# Substitutions at an antibody Fv interface with CutA

The starting design was an antibody Fv directed at the divalent-cation tolerance protein CutA from an Opitutae bacterium. Its VH domain lay against a target helix and nearby loops, while VL reached across to the adjoining strands.

Target sequence: MKHRIGIGITTCPDENAALEIVESLLRSNLIACGQVEGPLKSIYRWDGRLNRETEWKVTLKFKLSNLDDLGVKMREIHPYDVPQWVAWDAEASEEYGKWVDDPTEKG

Starting design: VH: EVQLVQSGAEVKKPGESLKISCKGSGYNFAKHNVGWVRQMPGKGLEWMGIIFLKIDSARYSPSFQGQVTISADKSISTAYLQWSSLKASDTAMYYCARQGGRSAALDFWGQGTLVTVSS VL: DIQMTQSPSSLSASVGDRVTITCRASQSVDDMLNWYQQKPGKAPKLLIYAASNLQSGVPSRFSGSGSGTDFTLTISSLQPEDFATYYCQQIVSSTPTFGQGTKVEVK

Co-folded model of the target and the binder:
Amino acid sequence: MKHRIGIGITTCPDENAALEIVESLLRSNLIACGQVEGPLKSIYRWDGRLNRETEWKVTLKFKLSNLDDLGVKMREIHPYDVPQWVAWDAEASEEYGKWVDDPTEKG
Amino acid sequence: EVQLVQSGAEVKKPGESLKISCKGSGYNFAKHNVGWVRQMPGKGLEWMGIIFLKIDSARYSPSFQGQVTISADKSISTAYLQWSSLKASDTAMYYCARQGGRSAALDFWGQGTLVTVSS
Amino acid sequence: DIQMTQSPSSLSASVGDRVTITCRASQSVDDMLNWYQQKPGKAPKLLIYAASNLQSGVPSRFSGSGSGTDFTLTISSLQPEDFATYYCQQIVSSTPTFGQGTKVEVK
């Protein structure tokens, strides 16, 4: 597997927010797909406190060259003021990676 | 200080169009979502859908998908609920409510708009 | 859709009584459950979010408990202004359904 793709993650306060973010990013052609999973427990320190919340996780697969644009769009549409946004590159199988780079191309 | 003020009661005939409004004040309207809830006479609360103001896009309960349109004009801090062709079964009280930023709860509600559809 | 069933549908009580209202979900909603109060002719008001958290400005005689499928709203000492209809709402799914309501009436 020699093809490199982008993977990004964020969390949302409810399922509708997670679904709408994925669908908005698909409409903008910034991602190939998104996966929504939840509810899950988030445990973290914020504002000097230990916080426990129920959230939904979003995992995105995207063409690596979209990373900067995707980061800007994510900040623009995300429901939180300071949202989680973590992204990295990963090896993908050649056929899958080609699809991620151009998900509208099938024939 | 957070307030949601809805447009006044409506009396309509079947087949007519209608657009009711919900104006938010006392908070950053464009950064919060607005949900719509129906209450039929003598009945409980029904979640209709929500508009994501940051995305300018709405999501609907399956029961209301294709039956209504939820929209907003951020320049006047106003959300809308709209019918293209009213039915007698649309007679109900309609509430808008703000969804909290980090909470999915509907924390502030409008006063309601009574819609009466009769032939 | 997740069905929310409240019990009882109505109850009669006197000022000073301890009132307990239950809400049962057709499947687990974790702690993603809200309680609302609606007085006749008025809009609903948020009381409890995330099963047990008291909304700002709500009197401490209100409390919520439960997780999973079974939830309880308790009014420790009923006051004249508490005669109203109470609704639970799950927010775990993309269609956040309400219970059918519990009416608390003057005995």

Binder residues carry a VH or VL prefix, all others belong to CutA, and numbering is sequential along each chain. CDR-H2 covered the acidic helical stretch from Asn16 to Glu23, CDR-H3 reached Asp14 and Glu53, and the VL loops rested on Pro39, Thr54 and Trp56. All structures were predicted, and every binding outcome came from scoring their interfaces rather than from measurement.

## CDR-L3 and CDR-H2

The first variant, VL Val92His, replaced a valine that lay against Pro39 and Trp56. Predicted binding was essentially unchanged, so the starting Fv remained the working design, the base for further substitutions. Histidine kept both contacts, suggesting that this surface accepted a larger, more polar group without benefit.

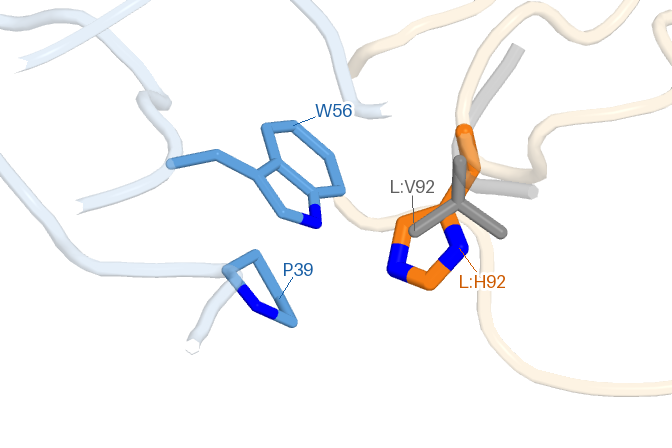
VL Val92His is shown with Pro39 and Trp56, with the old side chain in gray, the new one in orange and target residues in blue. Only one of the repeated predictions is pictured each time, with dashes for its possible hydrogen bonds; a bond that most other predictions lack is treated as absent in the text.

VH Ile55Tyr put an aromatic ring where isoleucine had touched Glu20 and Ile77. The variant scored far below the working design. It could not be placed reliably on the target, so a poor fit of the bulky, rigid ring was only a possible explanation.

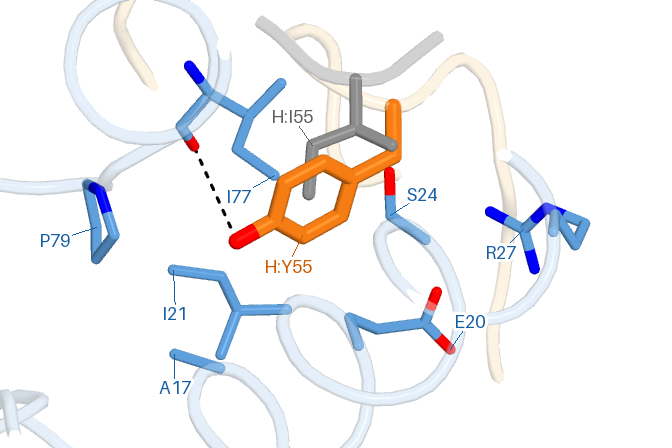
VH Ile55Tyr is shown with target residues including Glu20, Ile21, Ser24 and Ile77.

VH Arg59Thr replaced an arginine that formed salt bridges with Glu20 and Glu23, hydrogen-bonded to Asn16 and lay along Leu19. Predicted binding was reduced. Threonine touched only Glu20, and VL Val92 lost Pro39. A short, neutral side chain probably could not serve both acids.

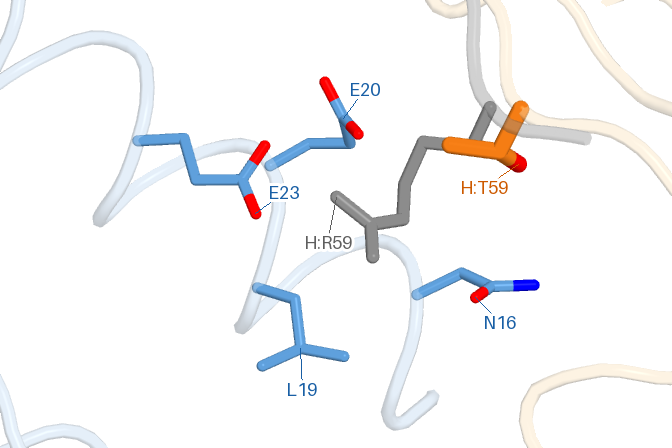
VH Arg59Thr is shown with target Asn16, Leu19, Glu20 and Glu23.

VH Arg59Leu exchanged the same salt-bridging arginine for a hydrophobic residue. This was expected to reduce affinity. Leucine met only Asn16, and VL Val92 again lost Pro39, suggesting that nonpolar packing could not replace the charge pairing.

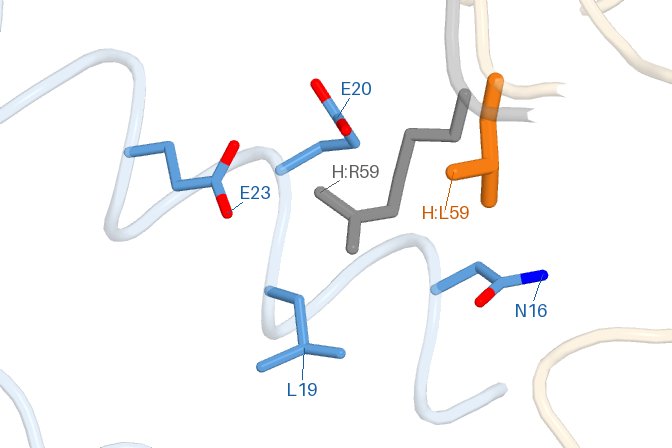
VH Arg59Leu is shown with target Asn16, Leu19, Glu20 and Glu23.

VH Arg59His placed a polar ring at that site beside Asn16 and the two glutamates. The variant was inferior by the score. Histidine preserved the hydrogen bond to Asn16 but neither salt bridge, which pointed to arginine's reach and charge as the important features.

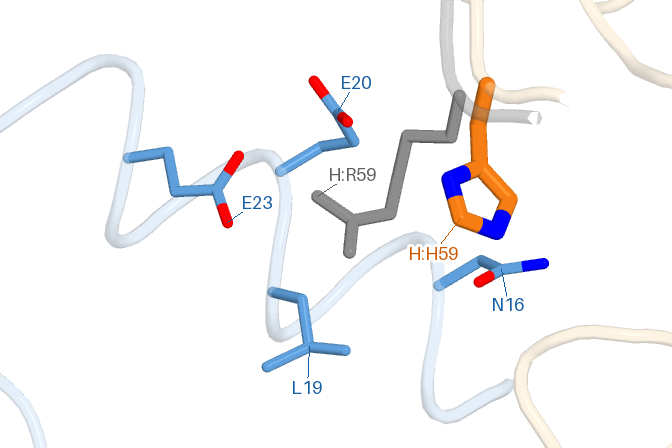
VH Arg59His is shown with target Asn16, Leu19, Glu20 and Glu23.

VH Ile55Gln introduced a flexible amide in place of the isoleucine contacting Glu20 and Ile77. It scored about level with the working design and was not kept. Glutamine held both contacts and added Ser24, a gain perhaps offset by VH Arg59 losing its packing against Glu20.

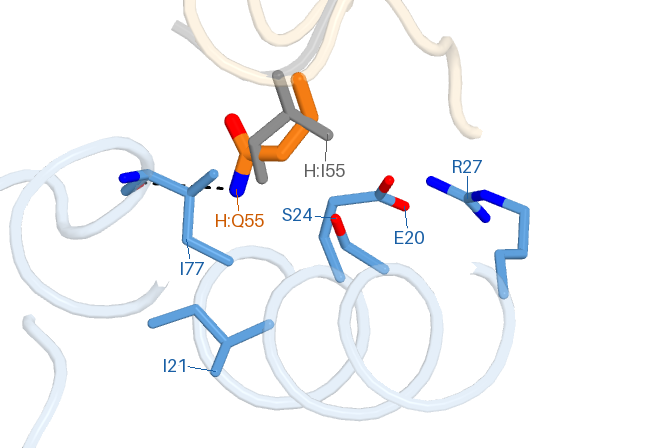
VH Ile55Gln is shown with target Glu20, Ile21, Ser24, Arg27 and Ile77.

## CDR-H1 and the surface around target Asn16

VH His32Tyr altered a CDR-H1 residue with no consistent target contact. Predicted binding was improved, and the variant became the working design. Tyrosine made no persistent contact either, so the contacts did not explain the gain, although an effect on loop conformation was conceivable.

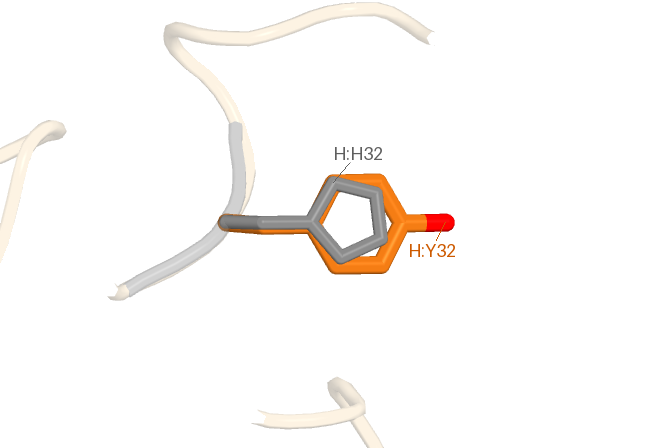
VH His32Tyr is shown with no target residue near enough to be drawn.

VL Pro96His replaced a proline that only grazed Asn16. Predicted binding stayed about the same, and proline was retained. Histidine brushed Asp14 and Asn16, apparently too lightly to matter, while VL Asp30 traded its salt bridge with Lys41 for contact with Pro39.

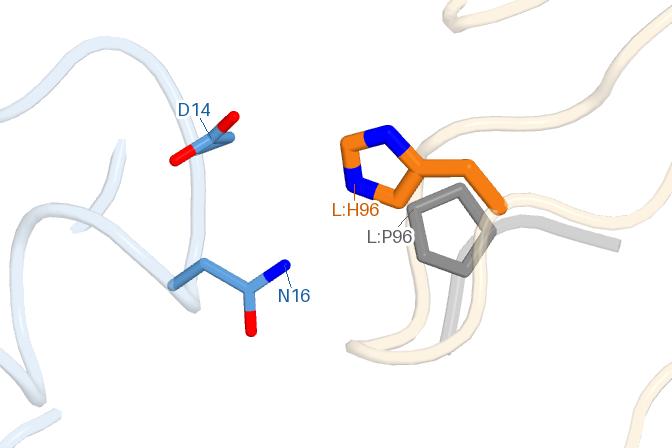
VL Pro96His is shown with target Asp14 and Asn16.

VH Phe52Gly removed the ring that rested on Asn16, Ala17 and Glu20. The substitution was predicted to destabilize the complex severely. No dependable binding orientation emerged, consistent with the ring helping to seat CDR-H2 on the helix.

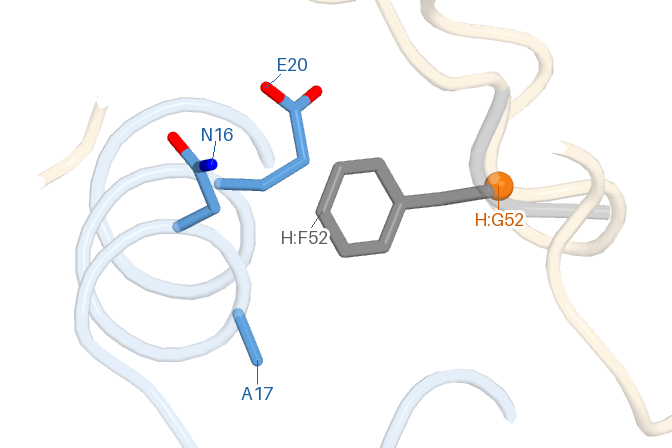
VH Phe52Gly is overlaid on the earlier design's pose, with target Asn16, Ala17 and Glu20.

VH Phe52Met exchanged the same helix-facing ring for a flexible hydrophobic chain. Predicted binding was greatly reduced. Methionine reached Asn16 and Glu20 but not Ala17, and VH Ala104 lost contact with Asp14. The site therefore seemed to need the broad shape of the ring as well as its hydrophobicity.

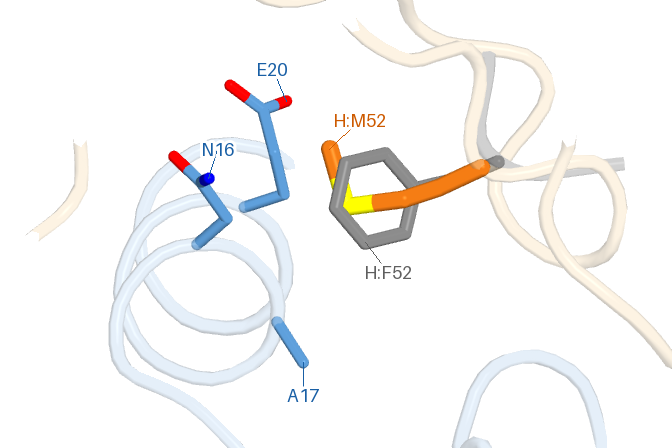
VH Phe52Met is shown with target Asn16, Ala17 and Glu20.

## The VL loops

VL Asp30Ser replaced an aspartate that formed a salt bridge with Lys41 in the working design. Expected affinity was little changed, and the substitution was not carried forward. Serine hydrogen-bonded to Lys41 and touched Pro39, which plausibly compensated for the lost charge pair.

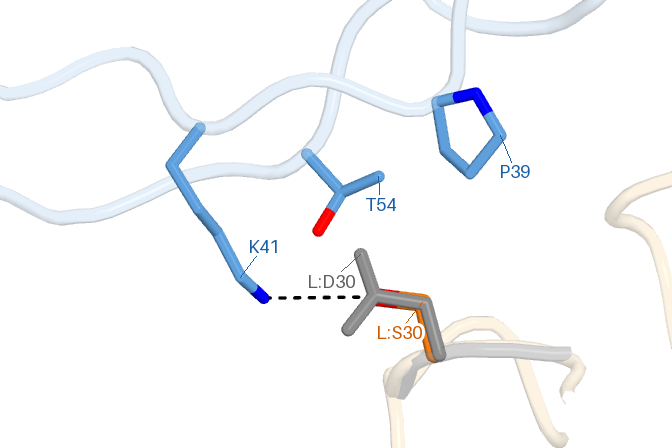
VL Asp30Ser is shown with target Pro39, Lys41 and Thr54.

VL Pro96Tyr put a large aromatic residue where proline had lightly contacted Asn16. The variant scored below the working design. Tyrosine packed against and hydrogen-bonded to both Asp14 and Asn16, so its contacts did not account for the decline. Being larger than the tolerated histidine, it may have crowded the site.

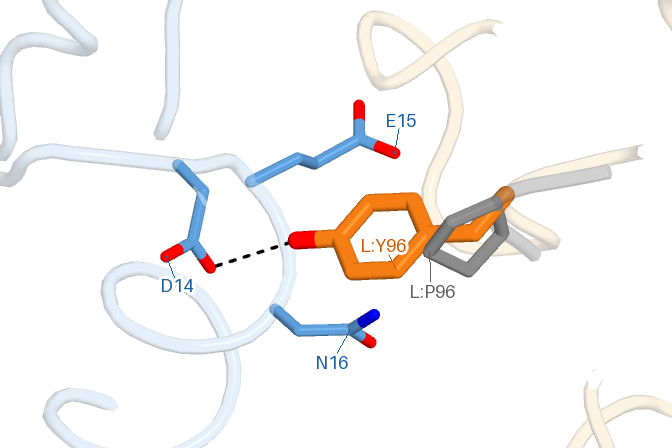
VL Pro96Tyr is shown with target Asp14, Glu15 and Asn16.

## CDR-H2 along the target helix

VH Ile55Met changed an isoleucine that by then touched Glu20, Ser24 and Ile77. The substitution was expected to enhance affinity and joined VH His32Tyr in the working design. Methionine kept those contacts and added Ile21, although VL Asp31 lost its salt bridge with Lys41. It probably combined the flexibility that tyrosine lacked with a nonpolar tip better suited than glutamine's amide to the target's isoleucines.

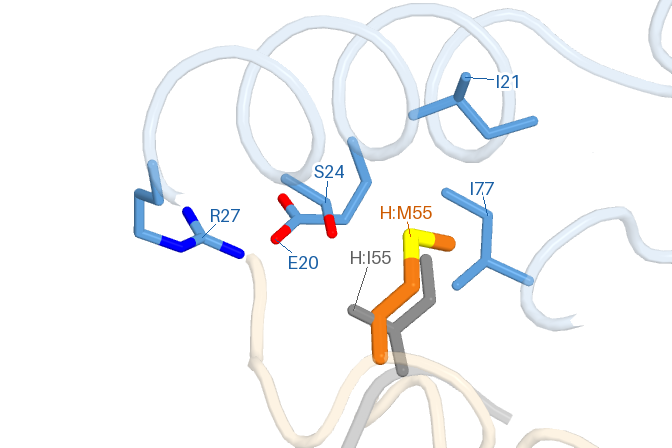
VH Ile55Met is shown with target Glu20, Ile21, Ser24, Arg27 and Ile77.

VH Arg59Tyr set a phenol ring in place of the arginine spanning Asn16, Leu19, Glu20 and Glu23. By the score, the variant was far inferior. Tyrosine contacted only Asn16, and a hydrogen bond gained between VH Arg102 and Tyr44 did not compensate. As with the other replacements here, loss of the salt bridges was a likely cause.

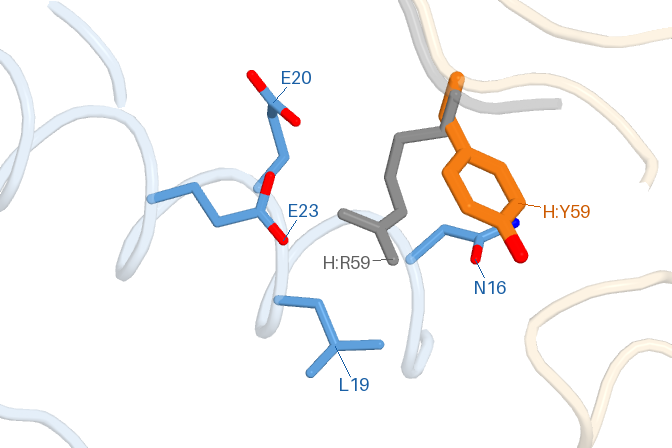
VH Arg59Tyr is shown with target Asn16, Leu19, Glu20 and Glu23.

## The CDR3 loops near target Asp14 and Pro79

VH Gly101Asn added a side chain where glycine had only skimmed Pro13 and Tyr80. It was predicted to stabilize the complex and entered the working design. Asparagine lay against Pro79 and hydrogen-bonded to its backbone, while VH Ala104 gained contact with Pro13. The amide probably anchored CDR-H3 more firmly across the two target loops.

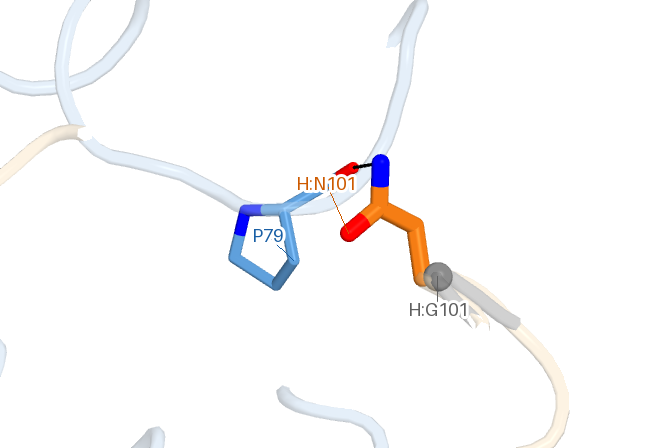
VH Gly101Asn is shown with target Pro79.

VH Ala104Asp introduced a carboxylate where a methyl group had sat against Pro13 and Asp14. Predicted binding fell sharply. The aspartate lay close to the like charge of Asp14, VH Gln99 lost its hydrogen bond to that residue, and VH Asn101 lost its hold on Pro79. Repulsion appeared to have unsettled the surrounding loop.

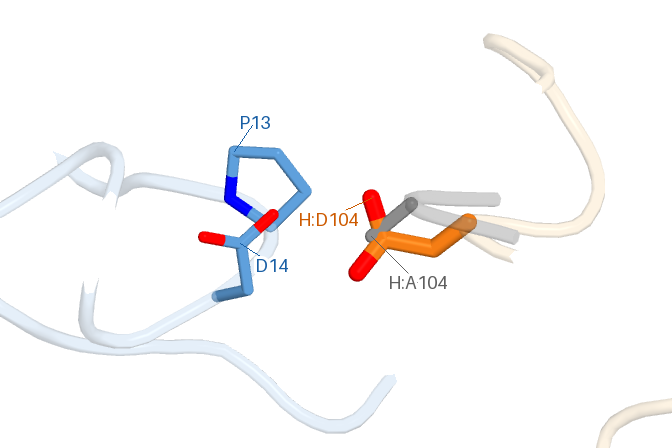
VH Ala104Asp is shown with target Pro13 and Asp14.

VL Ile91Leu shifted the branch point of a side chain in marginal contact with Asp14 and Trp56. The variant scored about the same as the working design and was not adopted. Leucine made the same faint contacts, as might be expected of so conservative an exchange.

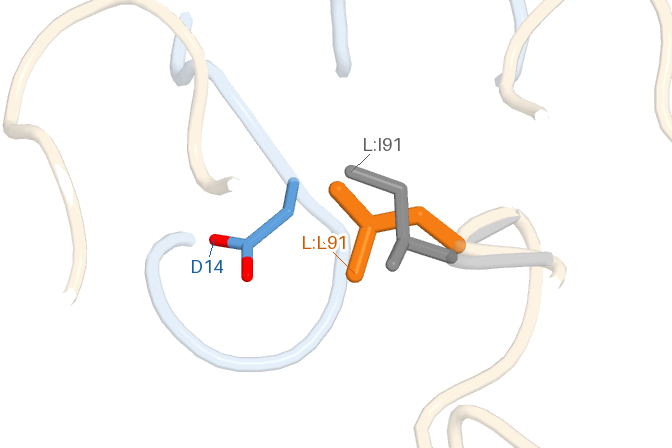
VL Ile91Leu is shown with target Asp14.

## The interface as a whole

The best design combined VH His32Tyr, VH Ile55Met and VH Gly101Asn. It scored far above the starting Fv, and its interface was predicted with confidence.

Final design: VH: EVQLVQSGAEVKKPGESLKISCKGSGYNFAKYNVGWVRQMPGKGLEWMGIIFLKMDSARYSPSFQGQVTISADKSISTAYLQWSSLKASDTAMYYCARQGNRSAALDFWGQGTLVTVSS VL: DIQMTQSPSSLSASVGDRVTITCRASQSVDDMLNWYQQKPGKAPKLLIYAASNLQSGVPSRFSGSGSGTDFTLTISSLQPEDFATYYCQQIVSSTPTFGQGTKVEVK

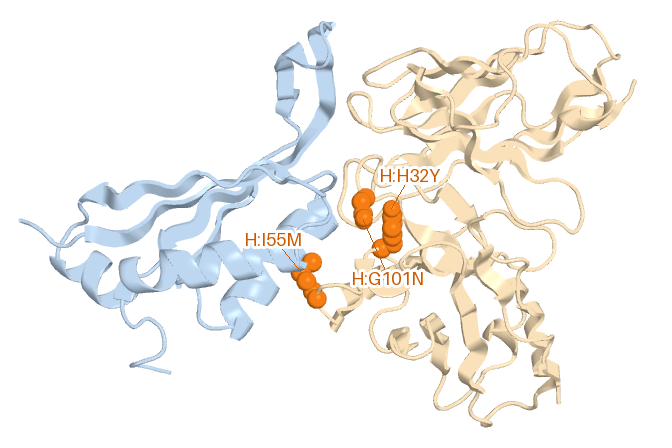
The final complex is shown with the target in pale blue, the binder in pale orange and the side chains that differ from the start as orange spheres.

Along the CutA helix, the predictions favored an aromatic ring at VH Phe52, a flexible hydrophobic chain at VH Met55, and a long, positively charged side chain at VH Arg59 to pair with Glu20 and Glu23. At the target loops, they favored an amide at VH Asn101 to engage the Pro79 backbone and a small, uncharged residue at VH Ala104 beside Asp14. VH Tyr32 was also preferred despite having no steady contact. VL positions 30, 91 and 92 each tolerated the one alternative tried.

The predictions weighed against replacing VH Phe52 or VH Arg59, placing tyrosine at VH position 55 or VL position 96, and bringing a negative charge next to Asp14. Added contacts alone did not guarantee improved predicted binding.